The target is the flagellar assembly factor FliW from Proteinivorax, or possibly one domain of it.

Target sequence: MEAAQKIREQTIINFPKGLLGFEHLKEYIILEEPGSEGIFYWLQSCQESTVEFLVTRPQLFVNYKVNVELEQLEDIGVTKPDQVETLSIVNLPQDITKATVNLRAPVIINHQTLQGKQLVLNDEKLSIKYPLYKKELK

Starting nanobody, numbered sequentially along the chain: QVQLQESGGGLVQAGGSLRLSCAASGSLQPKSFVGWYRQAPGKQRELVAVIFARATSYADSVKGRFTISRDNAKNTVYLQMDSLRPEDTAVYYCNAVNYDDDDDDYWGQGTQVTVSS

This is the structural model for those sequences.
Amino acid sequence: MEAAQKIREQTIINFPKGLLGFEHLKEYIILEEPGSEGIFYWLQSCQESTVEFLVTRPQLFVNYKVNVELEQLEDIGVTKPDQVETLSIVNLPQDITKATVNLRAPVIINHQTLQGKQLVLNDEKLSIKYPLYKKELK
Amino acid sequence: QVQLQESGGGLVQAGGSLRLSCAASGSLQPKSFVGWYRQAPGKQRELVAVIFARATSYADSVKGRFTISRDNAKNTVYLQMDSLRPEDTAVYYCNAVNYDDDDDDYWGQGTQVTVSS
């Protein structure tokens, strides 16, 4: 089960408490970013389609090791770790060399119940704006 | 390891067009930033355009005239240069940033673009 698990496209995920800053929006459709081969997805609100979030699996870019207790995930129906998909929101400004990923506030999805939540982790070493473009000007 | 090879440079009259290609050995992963830089004689190398997934950004001096695009099936990134001006004369370099190796900032050898009056 270690092969790259693609999230099933056009799946509707229910976020009972919404996402940070958009708590009133509860339902999101998952759309693969075209040509990304399962690396990038959009979470697009079913209620307000102009609200969408680019997400990725953070372990594709960093050595991402976080501890989340199963008790924190009971409200989205998690009983086993293999039900969980962990995603991080990507911020793409107009100058995309300044793209960042939020490692401190992952989006957790239970792919069996199709429910999700966003957690804010207590580890202050996890960046909210981790740069994706690591090149320094020489 | 990724090796990059630019092509499509040459001599063109002002107002003309060229399409540069950057072919990669191995796969250009969608998570890689791929960009075009240019260096005119006596000037610093400057970023011209960059693509990351389907997002693009451009230097102000080329917006509306240049278009970067990606063909994953051909493992190639393009720079379409329209409405060329003499100040676009430079050596153009392709660059890729690979996250799988922290010191891997891959550059091609460059292709000369010369725009005559």
């Amino acid at each position: 089960m270690e092969a790259a698990q693609k999230i099933r496209e056009q799946t509707i995920i229910n976020f009972p408490k919404g996402l940070l800053g958009f708590e009133h929006l509860k339902e999101y459709i998952i759309l693969e970013e075209p040509g990304s081969e399962g690396i990038f997805y959009w979470l697009q609100s079913c209620q307000e389609s102009t609200v969408e979030f680019l997400v990725t699996r953070p372990q594709l870019f960093v050595n991402y090791k976080v501890n989340v207790e199963l008790e924190q995930l009971e409200d989205i129906g998690v009983t086993k770790p293999d039900q969980v998909e962990t995603l991080s929101i990507v911020n793409l400004p107009q100058d995309i060399t300044k793209a960042t990923v939020n490692l401190r506030a992952p989006v957790i999805i239970n792919h069996q119940t199709l429910q999700g939540k966003q957690l804010v982790l207590n580890d202050e070493k996890l960046s909210i704006k981790y740069p994706l473009y690591k090149k320094e000007l020489k | 390891q990724v090796q990059l090879q630019e092509s499509g440079g040459g001599l063109v009259q002002a107002g003309g067009s060229l399409r540069l290609s950057c072919a990669a050995s191995g796969s250009l992963q969608p998570k890689s930033f791929v960009g075009w830089y240019r260096q005119a004689p006596g000037k610093q190398r400057e970023l011209v355009a960059v693509i990351f997934a389907r997002a693009t950004s451009y230097a102000d001096s080329v917006k509306g005239r240049f278009t970067i695009s990606r063909d994953n099936a051909k493992n190639t990134v393009y720079l379409q240069m329209d409405s060329l001006r003499p100040e676009d004369t430079a050596v153009y370099y392709c660059n890729a940033v690979n996250y799988d190796d922290d010191d891997d900032d891959y550059w091609g050898q460059g292709t000369q673009v010369t725009v005559s009056s």

Every structure and binding outcome described here is a computational prediction, not a measurement.

The F33L/A55G variant's affinity for the target is estimated to be far lower than that of the running best, the starting nanobody. Binder F33, in CDR1, lies against target I96, A99, L132 and Y133, and A55, in CDR2, meets target I96. Both changes remove nonpolar surface, which may loosen this hydrophobic contact, but the variant cannot be placed reliably.

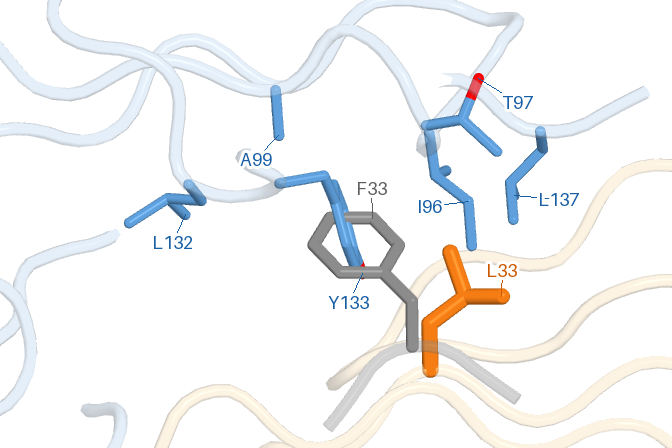
F33L near target I96, L132 and Y133, with the old side chain gray, the new one orange and target residues blue. The close-ups each come from a single predicted structure, whose polar contacts are dashed; a bond that most other predictions lack is treated as absent in the text.

Under I51L/T56E, the predicted affinity moves sharply downward. Binder I51 only grazes target I96, and T56 grazes target Q94 and I96. No dependable complex emerges, and such marginal contacts do not explain the loss.

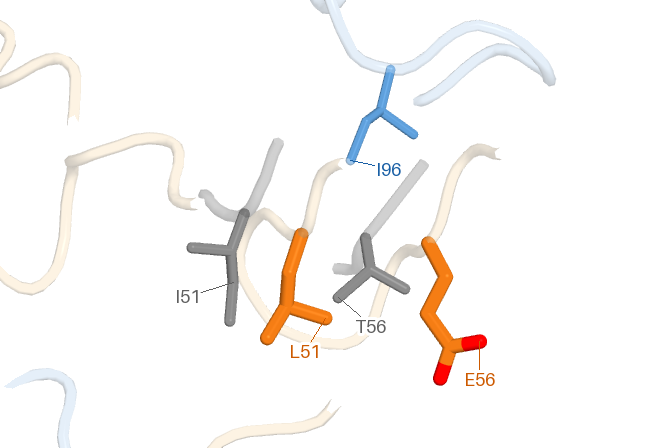
T56E and I51L beside target I96.

When introduced into this binder, N95F/D105A impairs modelled binding. Both CDR3 residues originally lie just within reach of target K135. F95 now rests against target L137, and binder D104 forms a salt bridge with target K135. However, hydrogen bonds from binder Y37 to target Y133 and from binder Y99 to the target L132 backbone disappear, perhaps outweighing the gains.

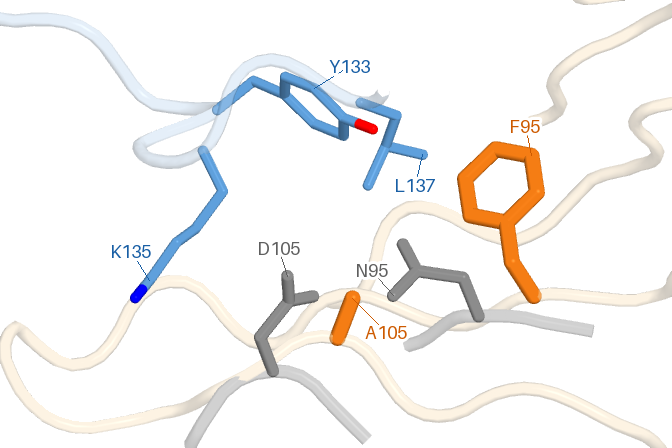
N95F and D105A with target Y133, K135 and L137.

With F52G/Y99L/D105E, binding is expected to decrease greatly relative to the running best. Binder F52 sits among target F40, L92, I96 and L132, while Y99 contacts target F61 and L132 and hydrogen-bonds to the target backbone. D105 is peripheral. The variant's pose is uncertain, though glycine plausibly leaves a gap where the F52 ring was.

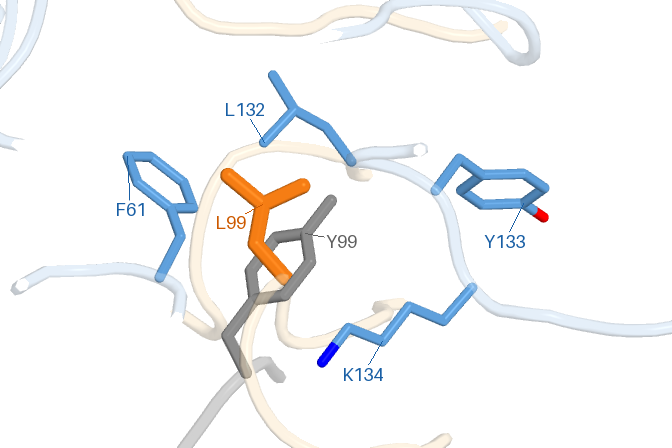
Y99L laid onto the earlier pose, near target F61, L132 and Y133.

The F33Y/S57N/D105Q variant's affinity is estimated to be far below that of the running best. Tyrosine adds a hydroxyl to binder F33's largely nonpolar site, and asparagine enlarges CDR2 residue S57, which hydrogen-bonds to the target I96 backbone. Either could disturb a close fit, but no trustworthy pose is available to check.

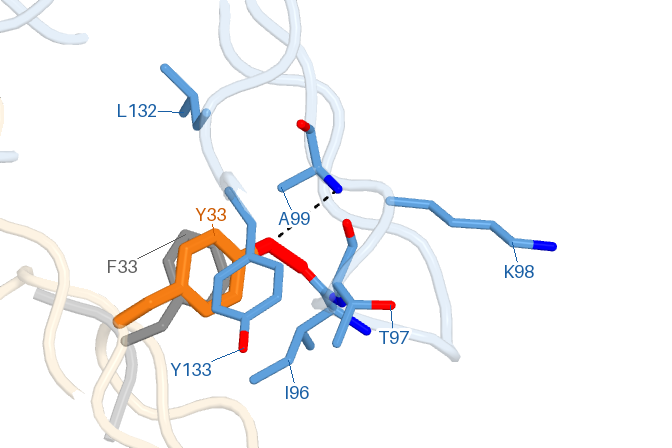
F33Y among target I96, A99, L132 and Y133.

Under S57Q/N95H, the computed affinity drops steeply. Glutamine may be too long to reproduce binder S57's bond to target I96, while histidine replaces a residue that only skims target Y133 and K135. The binding mode is unresolved, and the two effects cannot be separated.

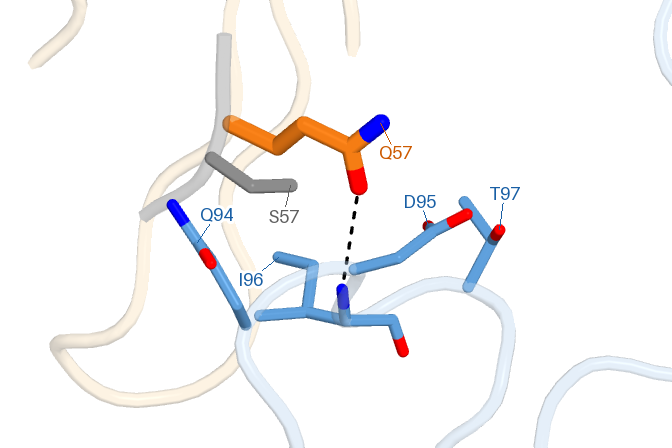
S57Q beside target Q94, D95, I96 and T97.

Introducing V97Q/Y99I improves predicted binding. Binder V97 simply rests against target Y133, whereas Q97 also hydrogen-bonds to it and to the target K135 backbone. I99 gives up tyrosine's bonds to the backbone of target L132 and Y133, but keeps contact with target F61 and L132, reaches target F40 and makes a backbone hydrogen bond to target K134. An amide beside polar groups and a branched aliphatic residue in a hydrophobic patch both seem well matched. This variant becomes the running best.

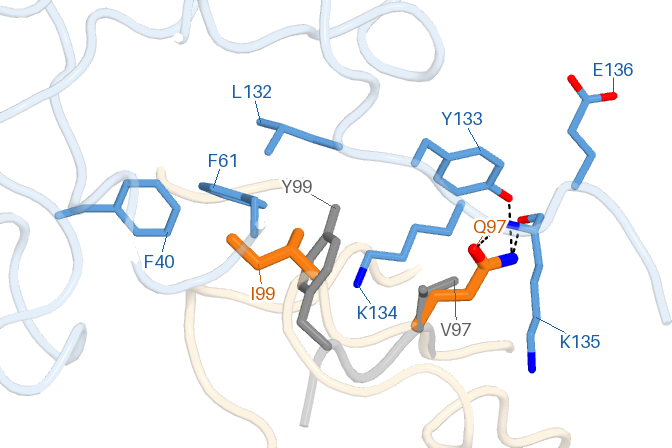
Y99I and V97Q near target F40, F61, Y133 and K135, with the old binder laid onto the new pose.

Once I99V/D100L is added, binding is expected to increase relative to the running best. Binder V99 retains the contacts with target F40, F61 and L132, though not the bond to target K134. Next to it in CDR3, D100 hardly reaches target L60, whereas L100 settles against target I39, L60 and F61. Replacing a carboxylate with leucine on this nonpolar surface probably helps. Both changes are carried forward.

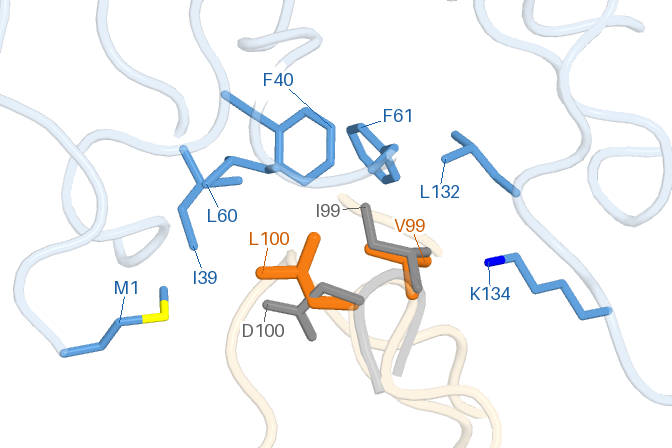
I99V and D100L with target I39, F40, L60, F61 and L132.

The S57D/V99Y/L100Y variant's affinity is estimated to be much lower than that of the running best. Binder D57 loses serine's bond to target I96 and brings a negative charge close to target D95. Y99 regains a bond to the target L132 backbone but misses target F40, and Y100 keeps target L60 while losing target I39 and F61. Repulsion and poorer hydrophobic fit may both contribute.

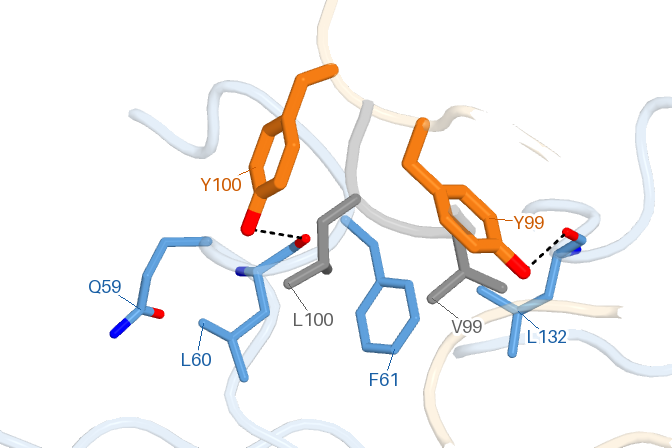
V99Y and L100Y near target L60, F61 and L132, with the old binder laid onto the new pose.

Under F33L/F52Y, the predicted affinity falls markedly. The two binder phenylalanines share target L132, with F33 also meeting target I96 and Y133, and F52 target F40 and L92. Removing one ring and making the other more polar may spoil this cluster, although the variant has no reliable pose.

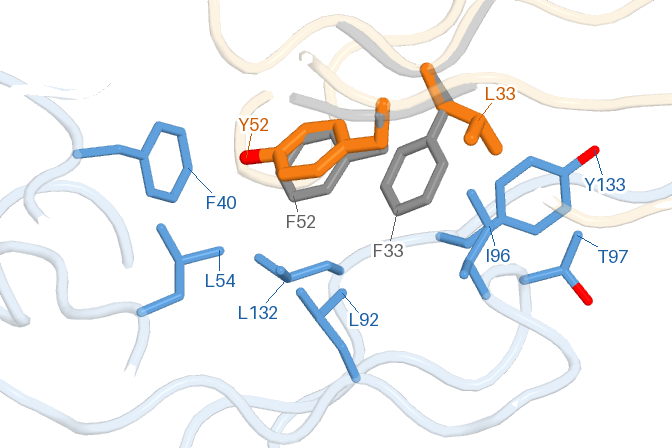
F52Y and F33L laid onto the earlier pose, among target F40, L92, I96, L132 and Y133.

In this binder, P30L/S57E severely impairs modelled binding. Binder P30, in CDR1, lies along target E33, G35 and S36, and leucine would relax proline's constraint on the loop. Glutamate at binder position 57 would add an acid near target D95. Neither explanation can be confirmed, because the complex is not confidently modelled.

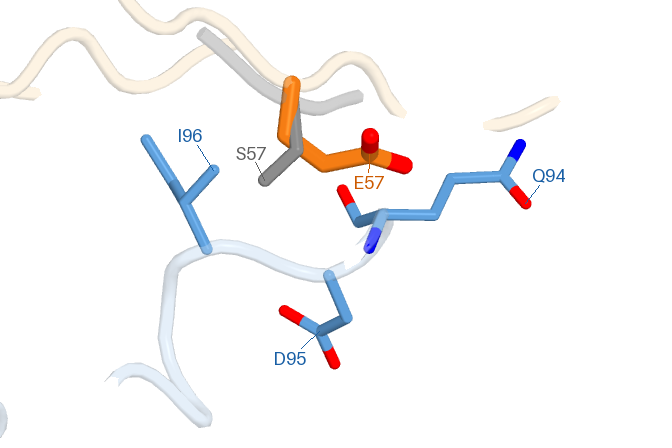
S57E beside target Q94, D95 and I96.

With I51L/S57R, binding is expected to decrease substantially relative to the running best. Binder L51, like isoleucine, just brushes target I96. R57 touches target D95 without forming a salt bridge and loses both the contact and the backbone bond with target I96. Since neutral, acidic and basic replacements all accompany losses, serine's size and hydrogen bond may matter more than charge.

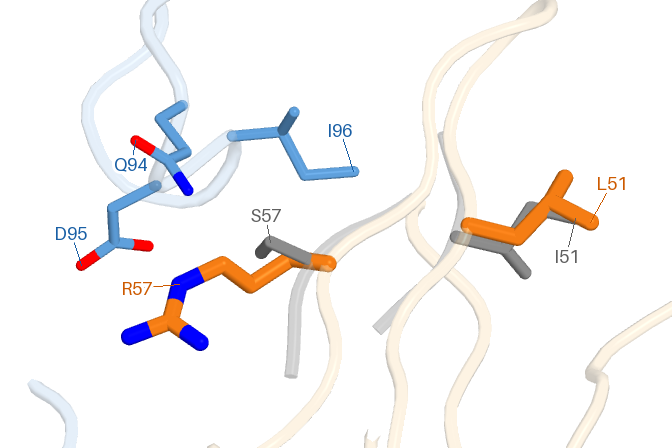
S57R and I51L with target Q94, D95 and I96.

The L28T/S32N/D102P variant's affinity is estimated to be higher than that of the running best. In CDR1, where neither original residue steadily contacts the target, T28 edges toward target E37 and N32 meets target F40. Binder P102 stays against target K134 but forfeits aspartate's salt bridge. Binder F52 gains target L54, while a few contacts lapse, including that of binder F33 with target I96. The added contacts or a stiffer CDR3 could account for the gain, and all three changes are carried forward.

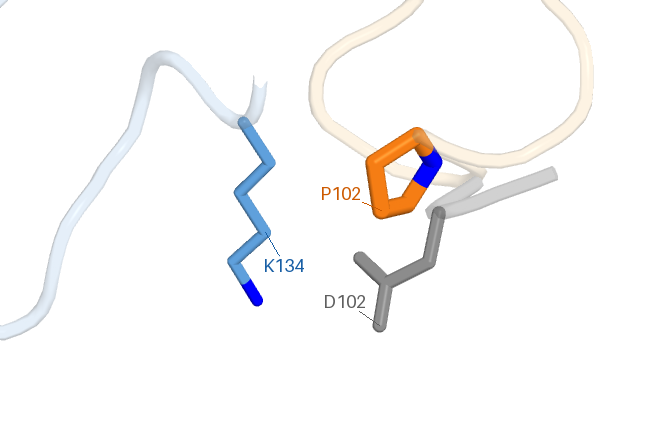
D102P beside target K134.

Under F33D/F52L/D105L, the computed affinity moves far downward. Binder D33 keeps target Y133 but loses target L132. L52 touches target F40 and Y133 but no longer target L54, L92 or L132, and L105 makes no lasting contact. The bonds from binder Y37 to target Y133 and from binder Q97 to the target K134 backbone also vanish, suggesting that the two rings support the surrounding interface.

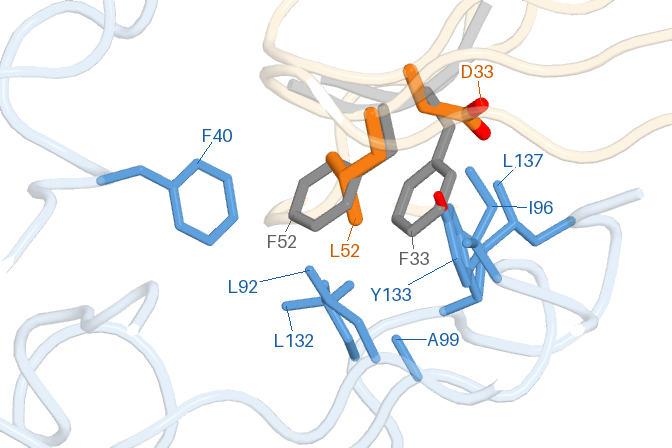
F52L and F33D among target F40, L92, L132 and Y133.

Introducing R54K/D105L has essentially no effect on predicted binding. In CDR2, lysine reproduces arginine's contact with target W42 and salt bridge with target E52, so either long cationic side chain appears suitable. Binder L105 picks up target E136 without evident benefit. The running best is unchanged.

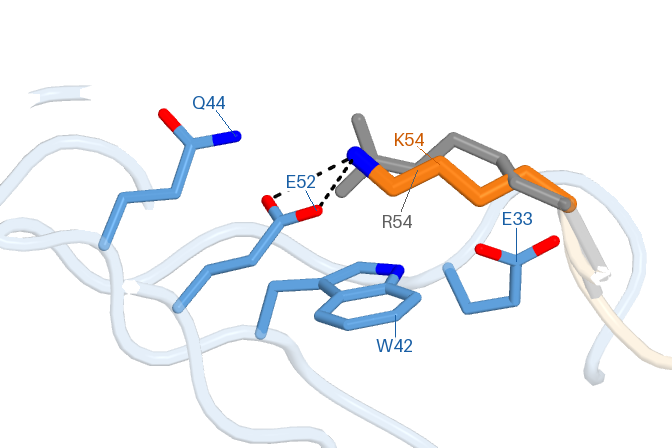
R54K with target E33, W42, Q44 and E52.

With R54Y/L100K, binding is expected to decrease relative to the running best. Binder Y54 leaves target W42 and E52 for target E33, F40 and L92. K100 bonds to the target Q59 backbone and keeps target L60 and F61, but loses target I39. The pose shifts, and binder F52 parts from target L54 and L92. The new contacts apparently do not offset the lost salt bridge and hydrophobic fit.

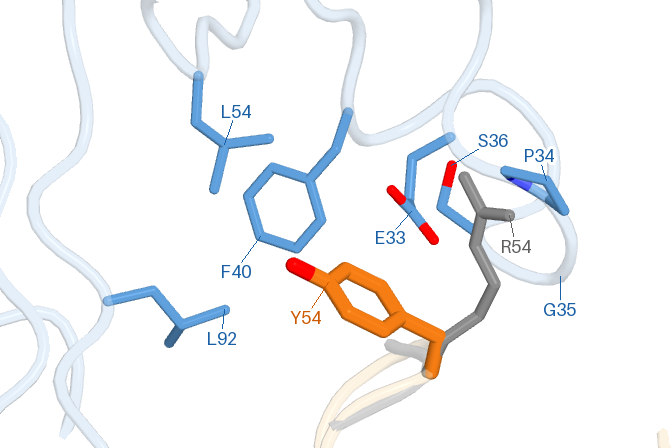
R54Y near target E33, F40 and L92, with the old binder laid onto the new pose.

The A53H/S57F variant's affinity is estimated to be far lower than that of the running best. Binder H53 extends alanine's contact with target E33 to target S36 and F40, while binder N32 loses target F40. F57 still lies against target D95 and I96 but lacks serine's backbone bond. That missing bond, or crowding near target F40, may underlie the decline.

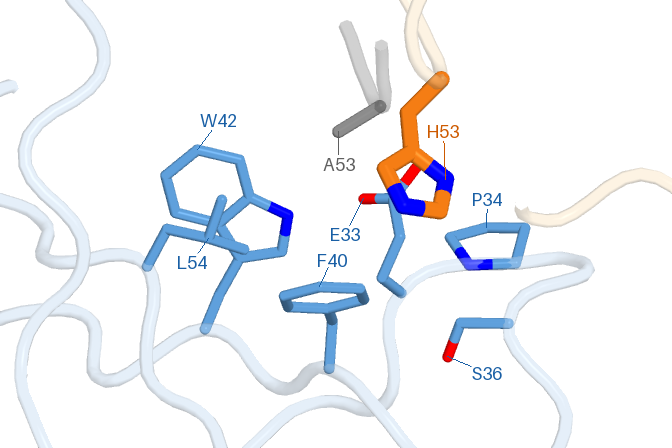
A53H with target E33, S36 and F40.

The best design overall carries L28T/S32N/V97Q/Y99V/D100L/D102P. It has a confidently modelled interface and is predicted to bind far better than the starting nanobody.

Final sequence: QVQLQESGGGLVQAGGSLRLSCAASGSTQPKNFVGWYRQAPGKQRELVAVIFARATSYADSVKGRFTISRDNAKNTVYLQMDSLRPEDTAVYYCNAQNVLDPDDDYWGQGTQVTVSS

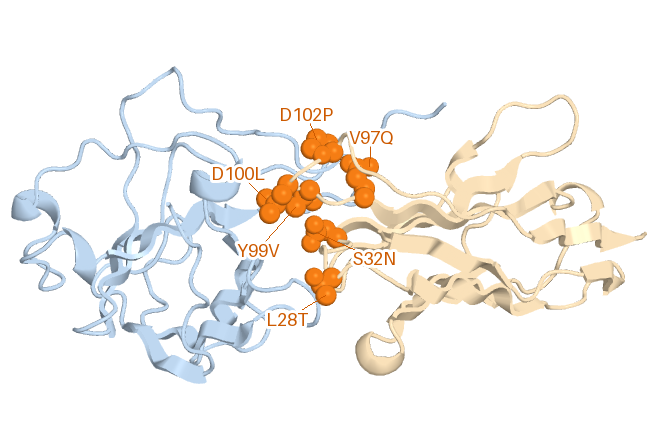
The final complex, with the target pale blue, the binder pale orange and side chains differing from the start as orange spheres.

The predictions favor a hydrophobic core edged with specific polar contacts. Binder F33 and F52 cover target F40, L54, L92, L132 and Y133, while the aliphatic V99 and L100 cover target I39, F40, L60, F61 and L132. Around them, the favored binder residues are serine at 57 for the target I96 backbone, arginine or lysine at 54 for target W42 and E52, Y37 for target Y133, and glutamine at 97 for target Y133 and the nearby backbone. Binder N32 and P102 belong to the best combination, whereas position 105 seems to contribute little.

The predictions disfavor replacing either core phenylalanine, enlarging S57, placing an acid beside target D95, and putting tyrosine or a charged residue at binder position 100. Because every variant combines several changes, these preferences are inferences from recurring patterns and modelled contacts.